Scientist: The target is a GIY-YIG domain-containing protein from Actinomycetes: MPYMYMLRCADGTLYAGSTWGLDGRLVQHQSGSGAKYTARRLPVRLVYYEEFDSIAAAFAREHTVQGWLRRRKDALIAGGPGMRVREDGVHEPARWAAET

The starting minibinder is: SDELRERVRRFKEIFEELAKRGDEEEMREFGALFIKMMEKYLEEDDEDDEEERERIRSMLSDAKEALESGDEEAFRERMQELFRELLQ

This is the structural model for those sequences.
Amino acid sequence: MPYMYMLRCADGTLYAGSTWGLDGRLVQHQSGSGAKYTARRLPVRLVYYEEFDSIAAAFAREHTVQGWLRRRKDALIAGGPGMRVREDGVHEPARWAAET
Amino acid sequence: SDELRERVRRFKEIFEELAKRGDEEEMREFGALFIKMMEKYLEEDDEDDEEERERIRSMLSDAKEALESGDEEAFRERMQELFRELLQ
Repeated sequence: MPYMYMLRCADGTLYAGSTWGLDGRLVQHQSGSGAKYTARRLPVRLVYYEEFDSIAAAFAREHTVQGWLRRRKDALIAGGPGMRVREDGVHEPARWAAET
Repeated sequence: SDELRERVRRFKEIFEELAKRGDEEEMREFGALFIKMMEKYLEEDDEDDEEERERIRSMLSDAKEALESGDEEAFRERMQELFRELLQ
């Protein structure tokens, strides 16, 4: 299943990407072979993701998010339509968690 | 720029995977997205690269024409030429 996802980097910045497989892509990023941006800012942590019907849709979403100012990206993680990943590793719907 | 090359490389990887899977409609949709992104990139102008930019613009036009014609083989060829030019 394709995903758009967001990583928090060691310097506190956010990275947006898309992939067919989150687990494999995270391994690539953590090993320094995912992207130059994240390789220079290890360790990285998955903080948010959205599932799509196609990789093209996921990539289009990534492109849109990359153009946002940081505050808007933070708002997506805090209450968007996708899944948030807490610091303790728990995955939860961002909107559902915001209501509790 | 190195950032553009990294993004193009990722585009190329995904495009080629779609072709391998036989996902023709998604391959076309994804290629169309790339063309649109590149057109916008070229509008954010650096006049020092005018001849190179015009060459890329022409290649994008050729890819769009192939896409609109429905000739998948031609579209794949135009996209591969474009990837090659951008990654050199």

Colleague: Every structure and outcome here is a computed prediction, not a laboratory measurement.

Scientist: What are phenylalanine in place of the binder's Leu18 and tyrosine in place of Leu33 likely to do to binding?

Colleague: Likely diminish it greatly. Leu18, in helix 1, touches target Trp20 and Ile55; Leu33, in helix 2, touches Phe59 and Ala60. The rings may crowd these spots, but the mutant cannot be placed reliably.

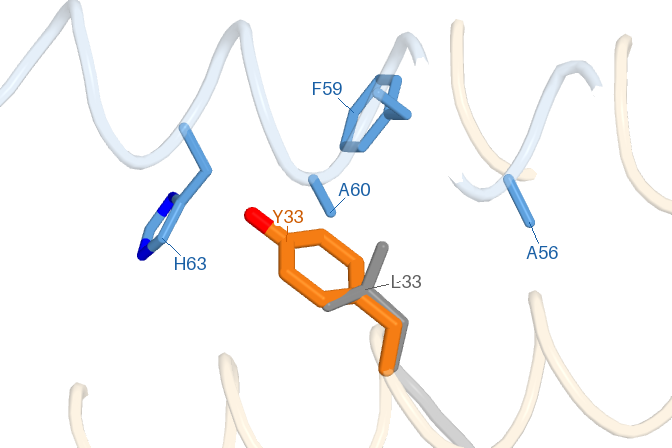
Tyrosine replacing Leu33, overlaid on the starting pose near target Phe59 and Ala60, with old side chains gray, new orange and target residues blue. Each close-up shows one of several predicted models, with close polar atoms joined by dashes; the text follows the consensus of the predictions, so the two can differ.

Scientist: Is predicted binding lower or higher with tryptophan in place of Arg21 and leucine in place of Glu26?

Colleague: Much lower, with no dependable pose. Arg21 lies against target Trp20, while Glu26, in helix 2, hydrogen-bonds to the target backbone at Ile55 and Ala56. Leucine's side chain cannot do that, though either substitution could be responsible.

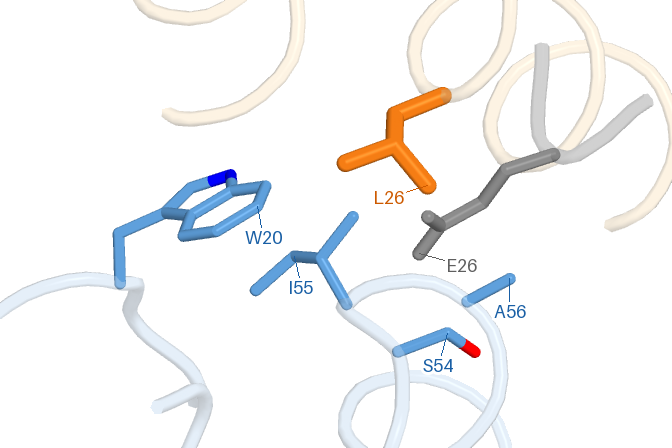
Leucine replacing Glu26 near target Ser54, Ile55 and Ala56.

Scientist: I need at least the incumbent's predicted binding. Does a mutant with valine in place of Glu6, isoleucine for Arg10, glutamine for Phe11 and methionine for Glu17 clear that bar?

Colleague: No, it falls far short, and its placement is uncertain. These helix 1 changes put at risk Arg10's hydrogen bond to the backbone of target Ser18, and the contacts of Phe11 with target Phe59 and Glu17 with Trp20. Their effects cannot be separated.

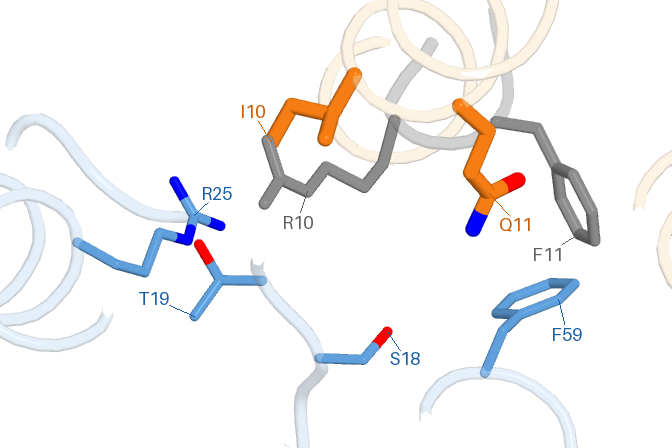
Isoleucine replacing Arg10 and glutamine replacing Phe11 near target Ser18 and Phe59.

Scientist: Determine whether predicted binding rises with phenylalanine in place of Ile14.

Colleague: Yes, it rises, making this the incumbent. The ring keeps isoleucine's contacts with target Trp20, Ile55 and Phe59 and also reaches Thr19. It probably fills this hydrophobic patch more completely.

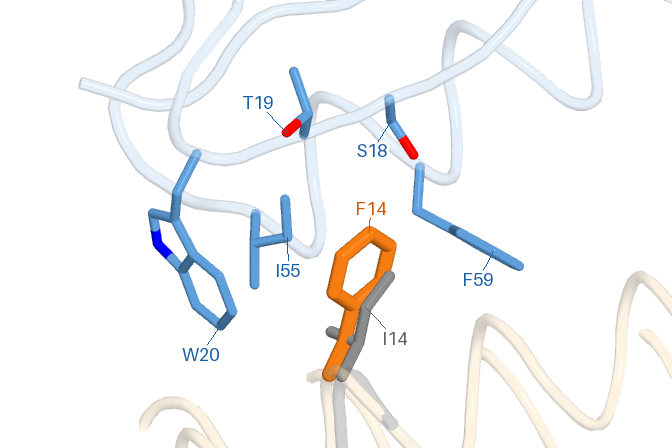
Phenylalanine replacing Ile14 among target Thr19, Trp20, Ile55 and Phe59.

Scientist: Are leucine in place of Glu3 and isoleucine in place of Phe30 predicted to be deleterious?

Colleague: No, they are advantageous, and both are kept. Position 3 has no lasting target contact either way, and Ile30 touches target Ala56 and Phe59 as phenylalanine did. The binder's Arg7 gains a salt bridge to target Glu62, so the helices may sit better, but neither substitution earns individual credit.

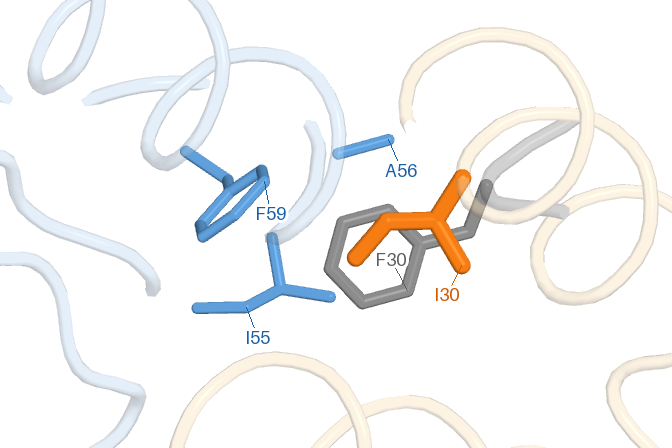
Isoleucine replacing Phe30 near target Ala56 and Phe59.

Scientist: What's aspartate in place of Glu26 likely to do to binding?

Colleague: Likely weaken it sharply. Aspartate keeps the charge but loses the hydrogen bonds to the backbone of target Ile55 and Ala56, presumably because it is a carbon shorter. The binder's Arg10 also shifts from target Ser18 to Glu62.

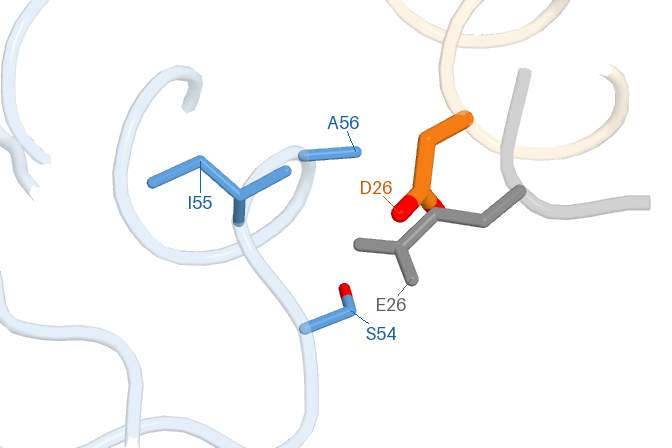
Aspartate replacing Glu26 near target Ser54, Ile55 and Ala56.

Scientist: Is modelled binding lower or higher with glutamate in place of Arg10?

Colleague: Essentially the same, so the incumbent stays. Both residues hydrogen-bond to the backbone of target Ser18. Arginine sits near the target's positive Arg25 and glutamate near its negative Glu62, perhaps trading one repulsion for another.

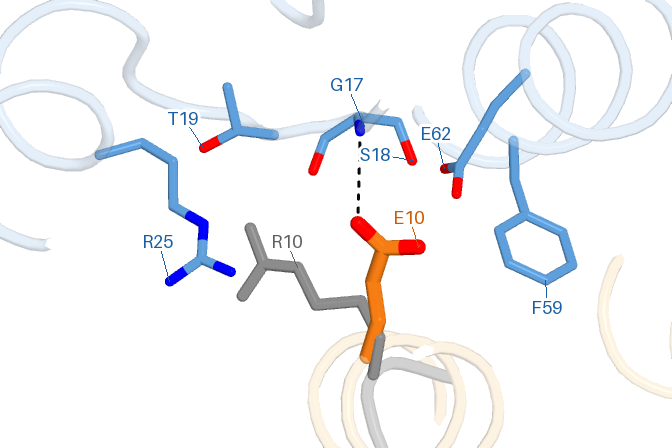
Glutamate replacing Arg10 near target Ser18, Arg25 and Glu62.

Scientist: Does valine in place of Leu33 at least match the incumbent's predicted binding?

Colleague: Yes, it surpasses it and is carried forward. Both side chains touch target Phe59 and Ala60, so the contacts don't explain the gain. A smaller residue may simply fit more comfortably.

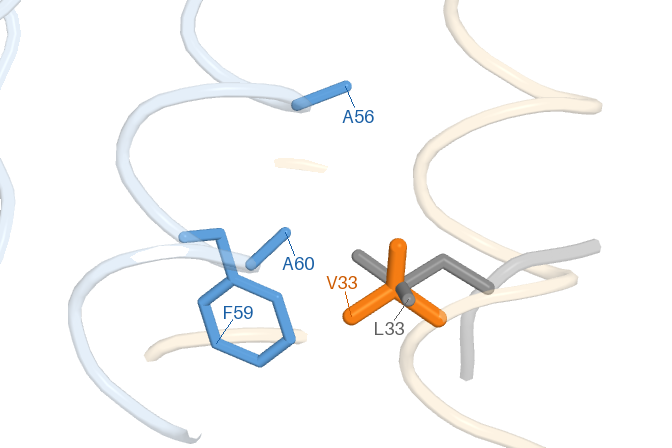
Valine replacing Leu33 near target Phe59 and Ala60.

Scientist: Does computed binding rise with glutamate in place of Asp2, aspartate for Glu6, valine for Met37 and leucine for Phe75?

Colleague: Yes, it rises, and all four are kept. Glu2 now touches target Lys36, and Asp6 hydrogen-bonds to the backbone of Tyr37 as well as Lys36. The binder's Leu3 reaches target Tyr37, and Arg7 bonds to the backbone of Ala16. Val37 retains methionine's contact with target His63, while position 75, in helix 4, stays off the interface. Firmer anchoring of helix 1 is plausible, though no substitution is isolated.

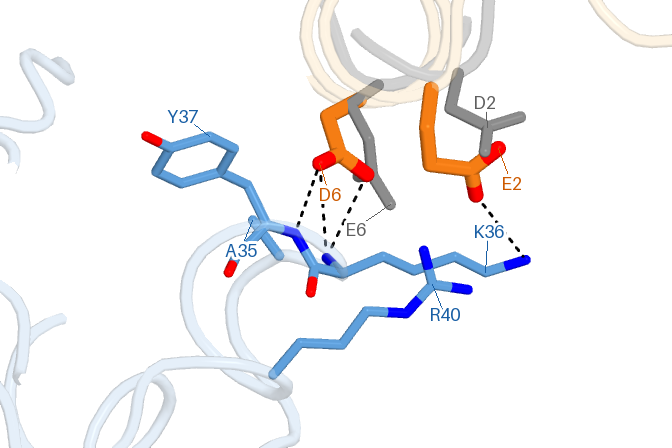
Aspartate replacing Glu6 and glutamate replacing Asp2 near target Lys36 and Tyr37.

Scientist: Are aspartate in place of Glu2, asparagine for Phe14, tryptophan for Glu26 and methionine for Val33 expected to harm binding?

Colleague: Yes, severely, and no credible arrangement emerges. Asparagine puts a small polar group against target Trp20, Ile55 and Phe59, and tryptophan removes the carboxylate that holds the target backbone. Either could matter, as could the other two changes.

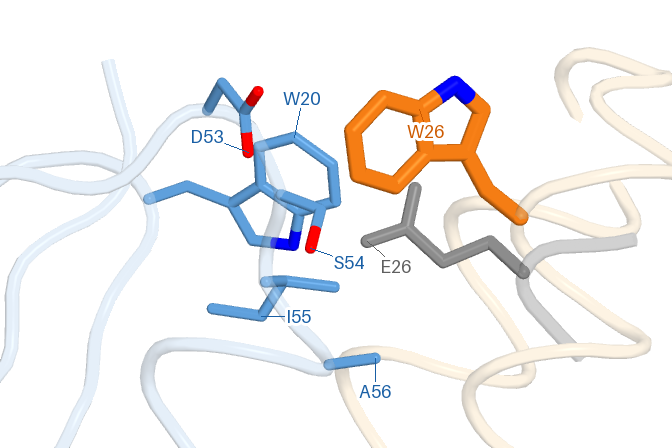
Tryptophan replacing Glu26 near target Ser54, Ile55 and Ala56.

Scientist: What are serine in place of Glu26 and leucine in place of Phe34 likely to do to binding?

Colleague: Likely reduce it greatly. Ser26 loses steady contact with target Ser54, Ile55 and Ala56, and Leu34 loses target Phe59. Both helix 2 replacements seem too short to reach.

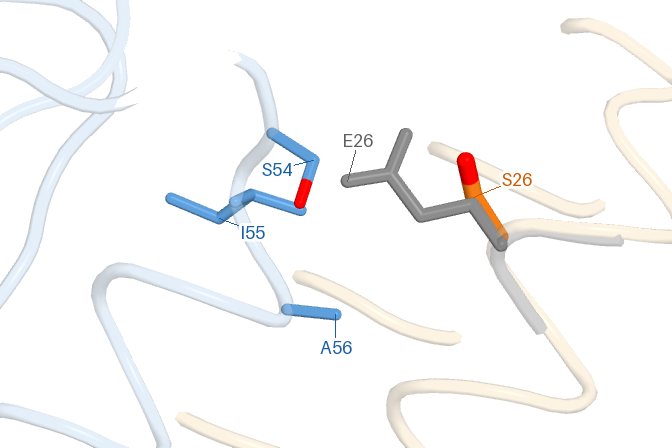
Serine replacing Glu26 near target Ser54, Ile55 and Ala56.

Scientist: Is predicted binding lower or higher with proline in place of Asp6, glutamine for Arg10, tryptophan for Phe11 and aspartate for Glu26?

Colleague: Far lower, without a trustworthy pose. Asp26 already fared badly alone. Proline also removes the side chain that bonds to target Lys36 and Tyr37, and may distort helix 1. The other substitutions can't be judged separately.

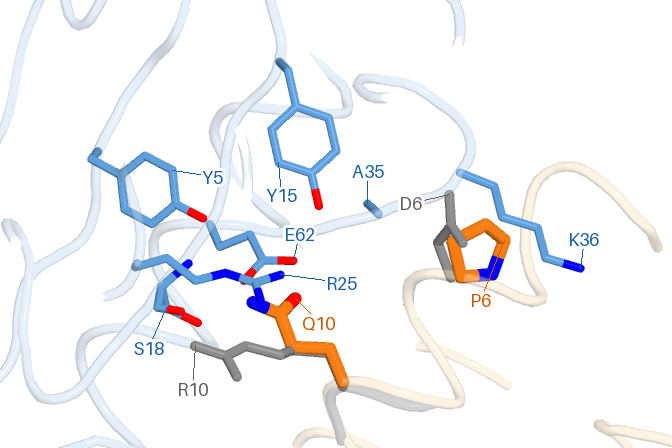
Glutamine replacing Arg10 and proline replacing Asp6, overlaid on the earlier pose near target Ser18, Arg25 and Lys36.

Scientist: Does tyrosine in place of Arg7 meet the incumbent's standard for predicted binding?

Colleague: No, it falls short. Arginine forms a salt bridge with target Glu62 and hydrogen bonds with Gln66 and the Ala16 backbone. Tyrosine gives these up and bonds to the backbone of target Phe59, apparently a poor exchange. The binder's Asp6 also lets go of target Lys36.

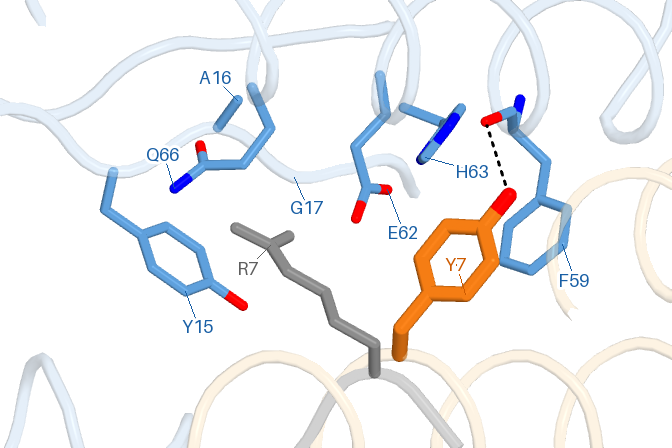
Tyrosine replacing Arg7 near target Ala16, Phe59, Glu62 and Gln66.

Scientist: Determine whether computed binding rises with proline in place of Arg9.

Colleague: No, it stays flat, and the incumbent remains. Proline removes a positive charge near target Lys36 and makes no steady contact, while the binder's Glu2 loses touch with that lysine. Relief from repulsion may offset strain in helix 1.

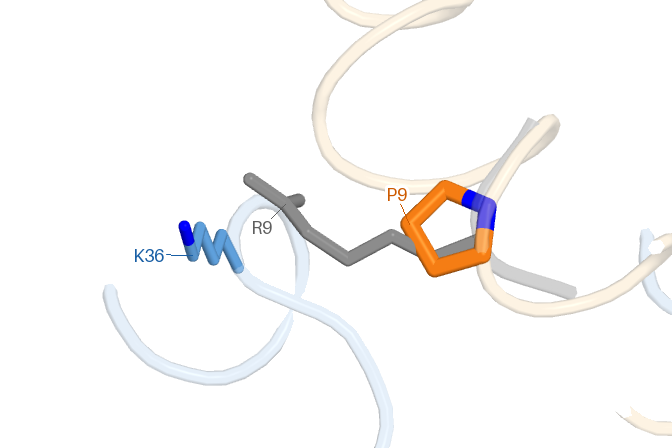
Proline replacing Arg9 near target Lys36.

Scientist: Is leucine in place of Phe34, on its own, predicted to be deleterious?

Colleague: Yes. Leucine loses the ring's contact with target Phe59, suggesting that aromatic reach matters here. The drop is smaller than when Ser26 accompanied it, so serine probably added its own cost.

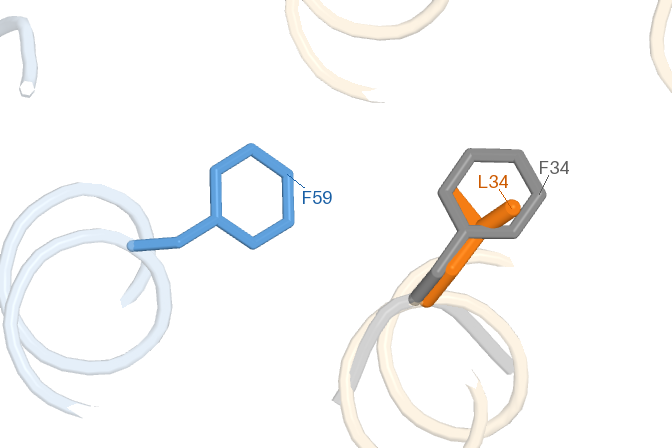
Leucine replacing Phe34 near target Phe59.

Scientist: What are aspartate in place of Glu2, proline for Arg7, phenylalanine for Leu18 and histidine for Phe34 likely to do to binding?

Colleague: Likely diminish it drastically; the mutant's position is unresolved. Proline cannot supply arginine's bonds to target Ala16, Glu62 and Gln66, and histidine offers Phe59 a more polar partner. Phe18 again appears in a much poorer mutant, but never alone.

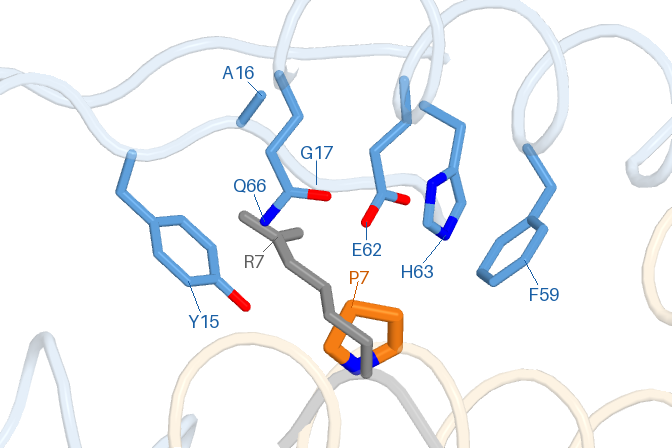
Proline replacing Arg7 near target Ala16, Glu62 and Gln66.

Scientist: Is modelled binding lower or higher with glutamine in place of Glu39?

Colleague: Neither; essentially the same, so it isn't kept. This helix 2 position has no lasting target contact with either residue, which probably makes its charge unimportant.

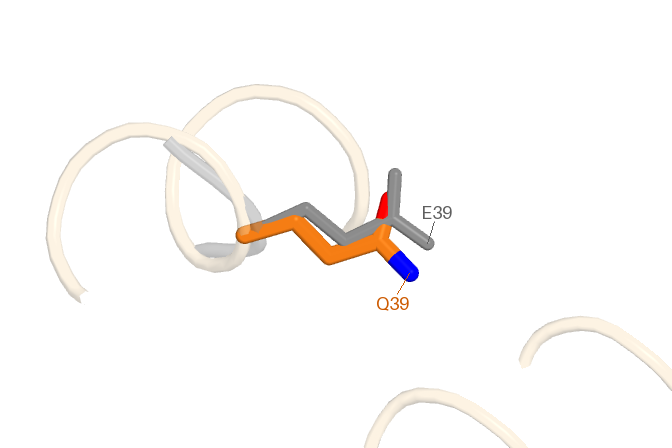
Glutamine replacing Glu39, with no target residue close enough to draw.

Scientist: Which design comes out best?

Colleague: The incumbent carrying Glu2, Leu3, Asp6, Phe14, Ile30, Val33, Val37 and Leu75. It has a confidently modelled interface and far better predicted binding than the start: SELLRDRVRRFKEFFEELAKRGDEEEMREIGAVFIKVMEKYLEEDDEDDEEERERIRSMLSDAKEALESGDEEALRERMQELFRELLQ

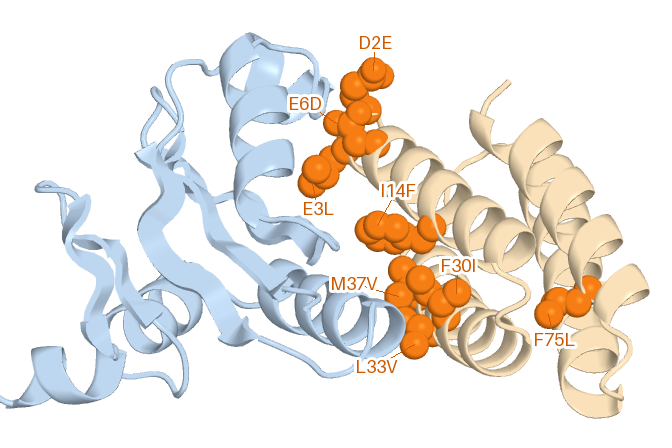
The final complex, with target pale blue, binder pale orange and substituted side chains as orange spheres.

Scientist: What does this target want from a binder?

Colleague: The predictions favor hydrophobic coverage of target Trp20, Ile55 and Phe59. On the binder, that means aromatic rings at 14 and 34 and compact valine at 33, supported by Phe11, Leu18 and Ile30, whose individual contributions are less certain.

Around that patch they favor polar anchors: arginine at 7 for target Glu62, Gln66 and Ala16, and glutamate at 26, long enough to reach the backbone of target Ile55 and Ala56. Aspartate at 6 bonds to the backbone of target Lys36 and Tyr37, though its benefit appears only in combination.

Binder positions 9, 10 and 39 each tolerate the single substitution tried there. The predictions argue against shortening Glu26, giving up Arg7's charged group or removing Phe34's ring.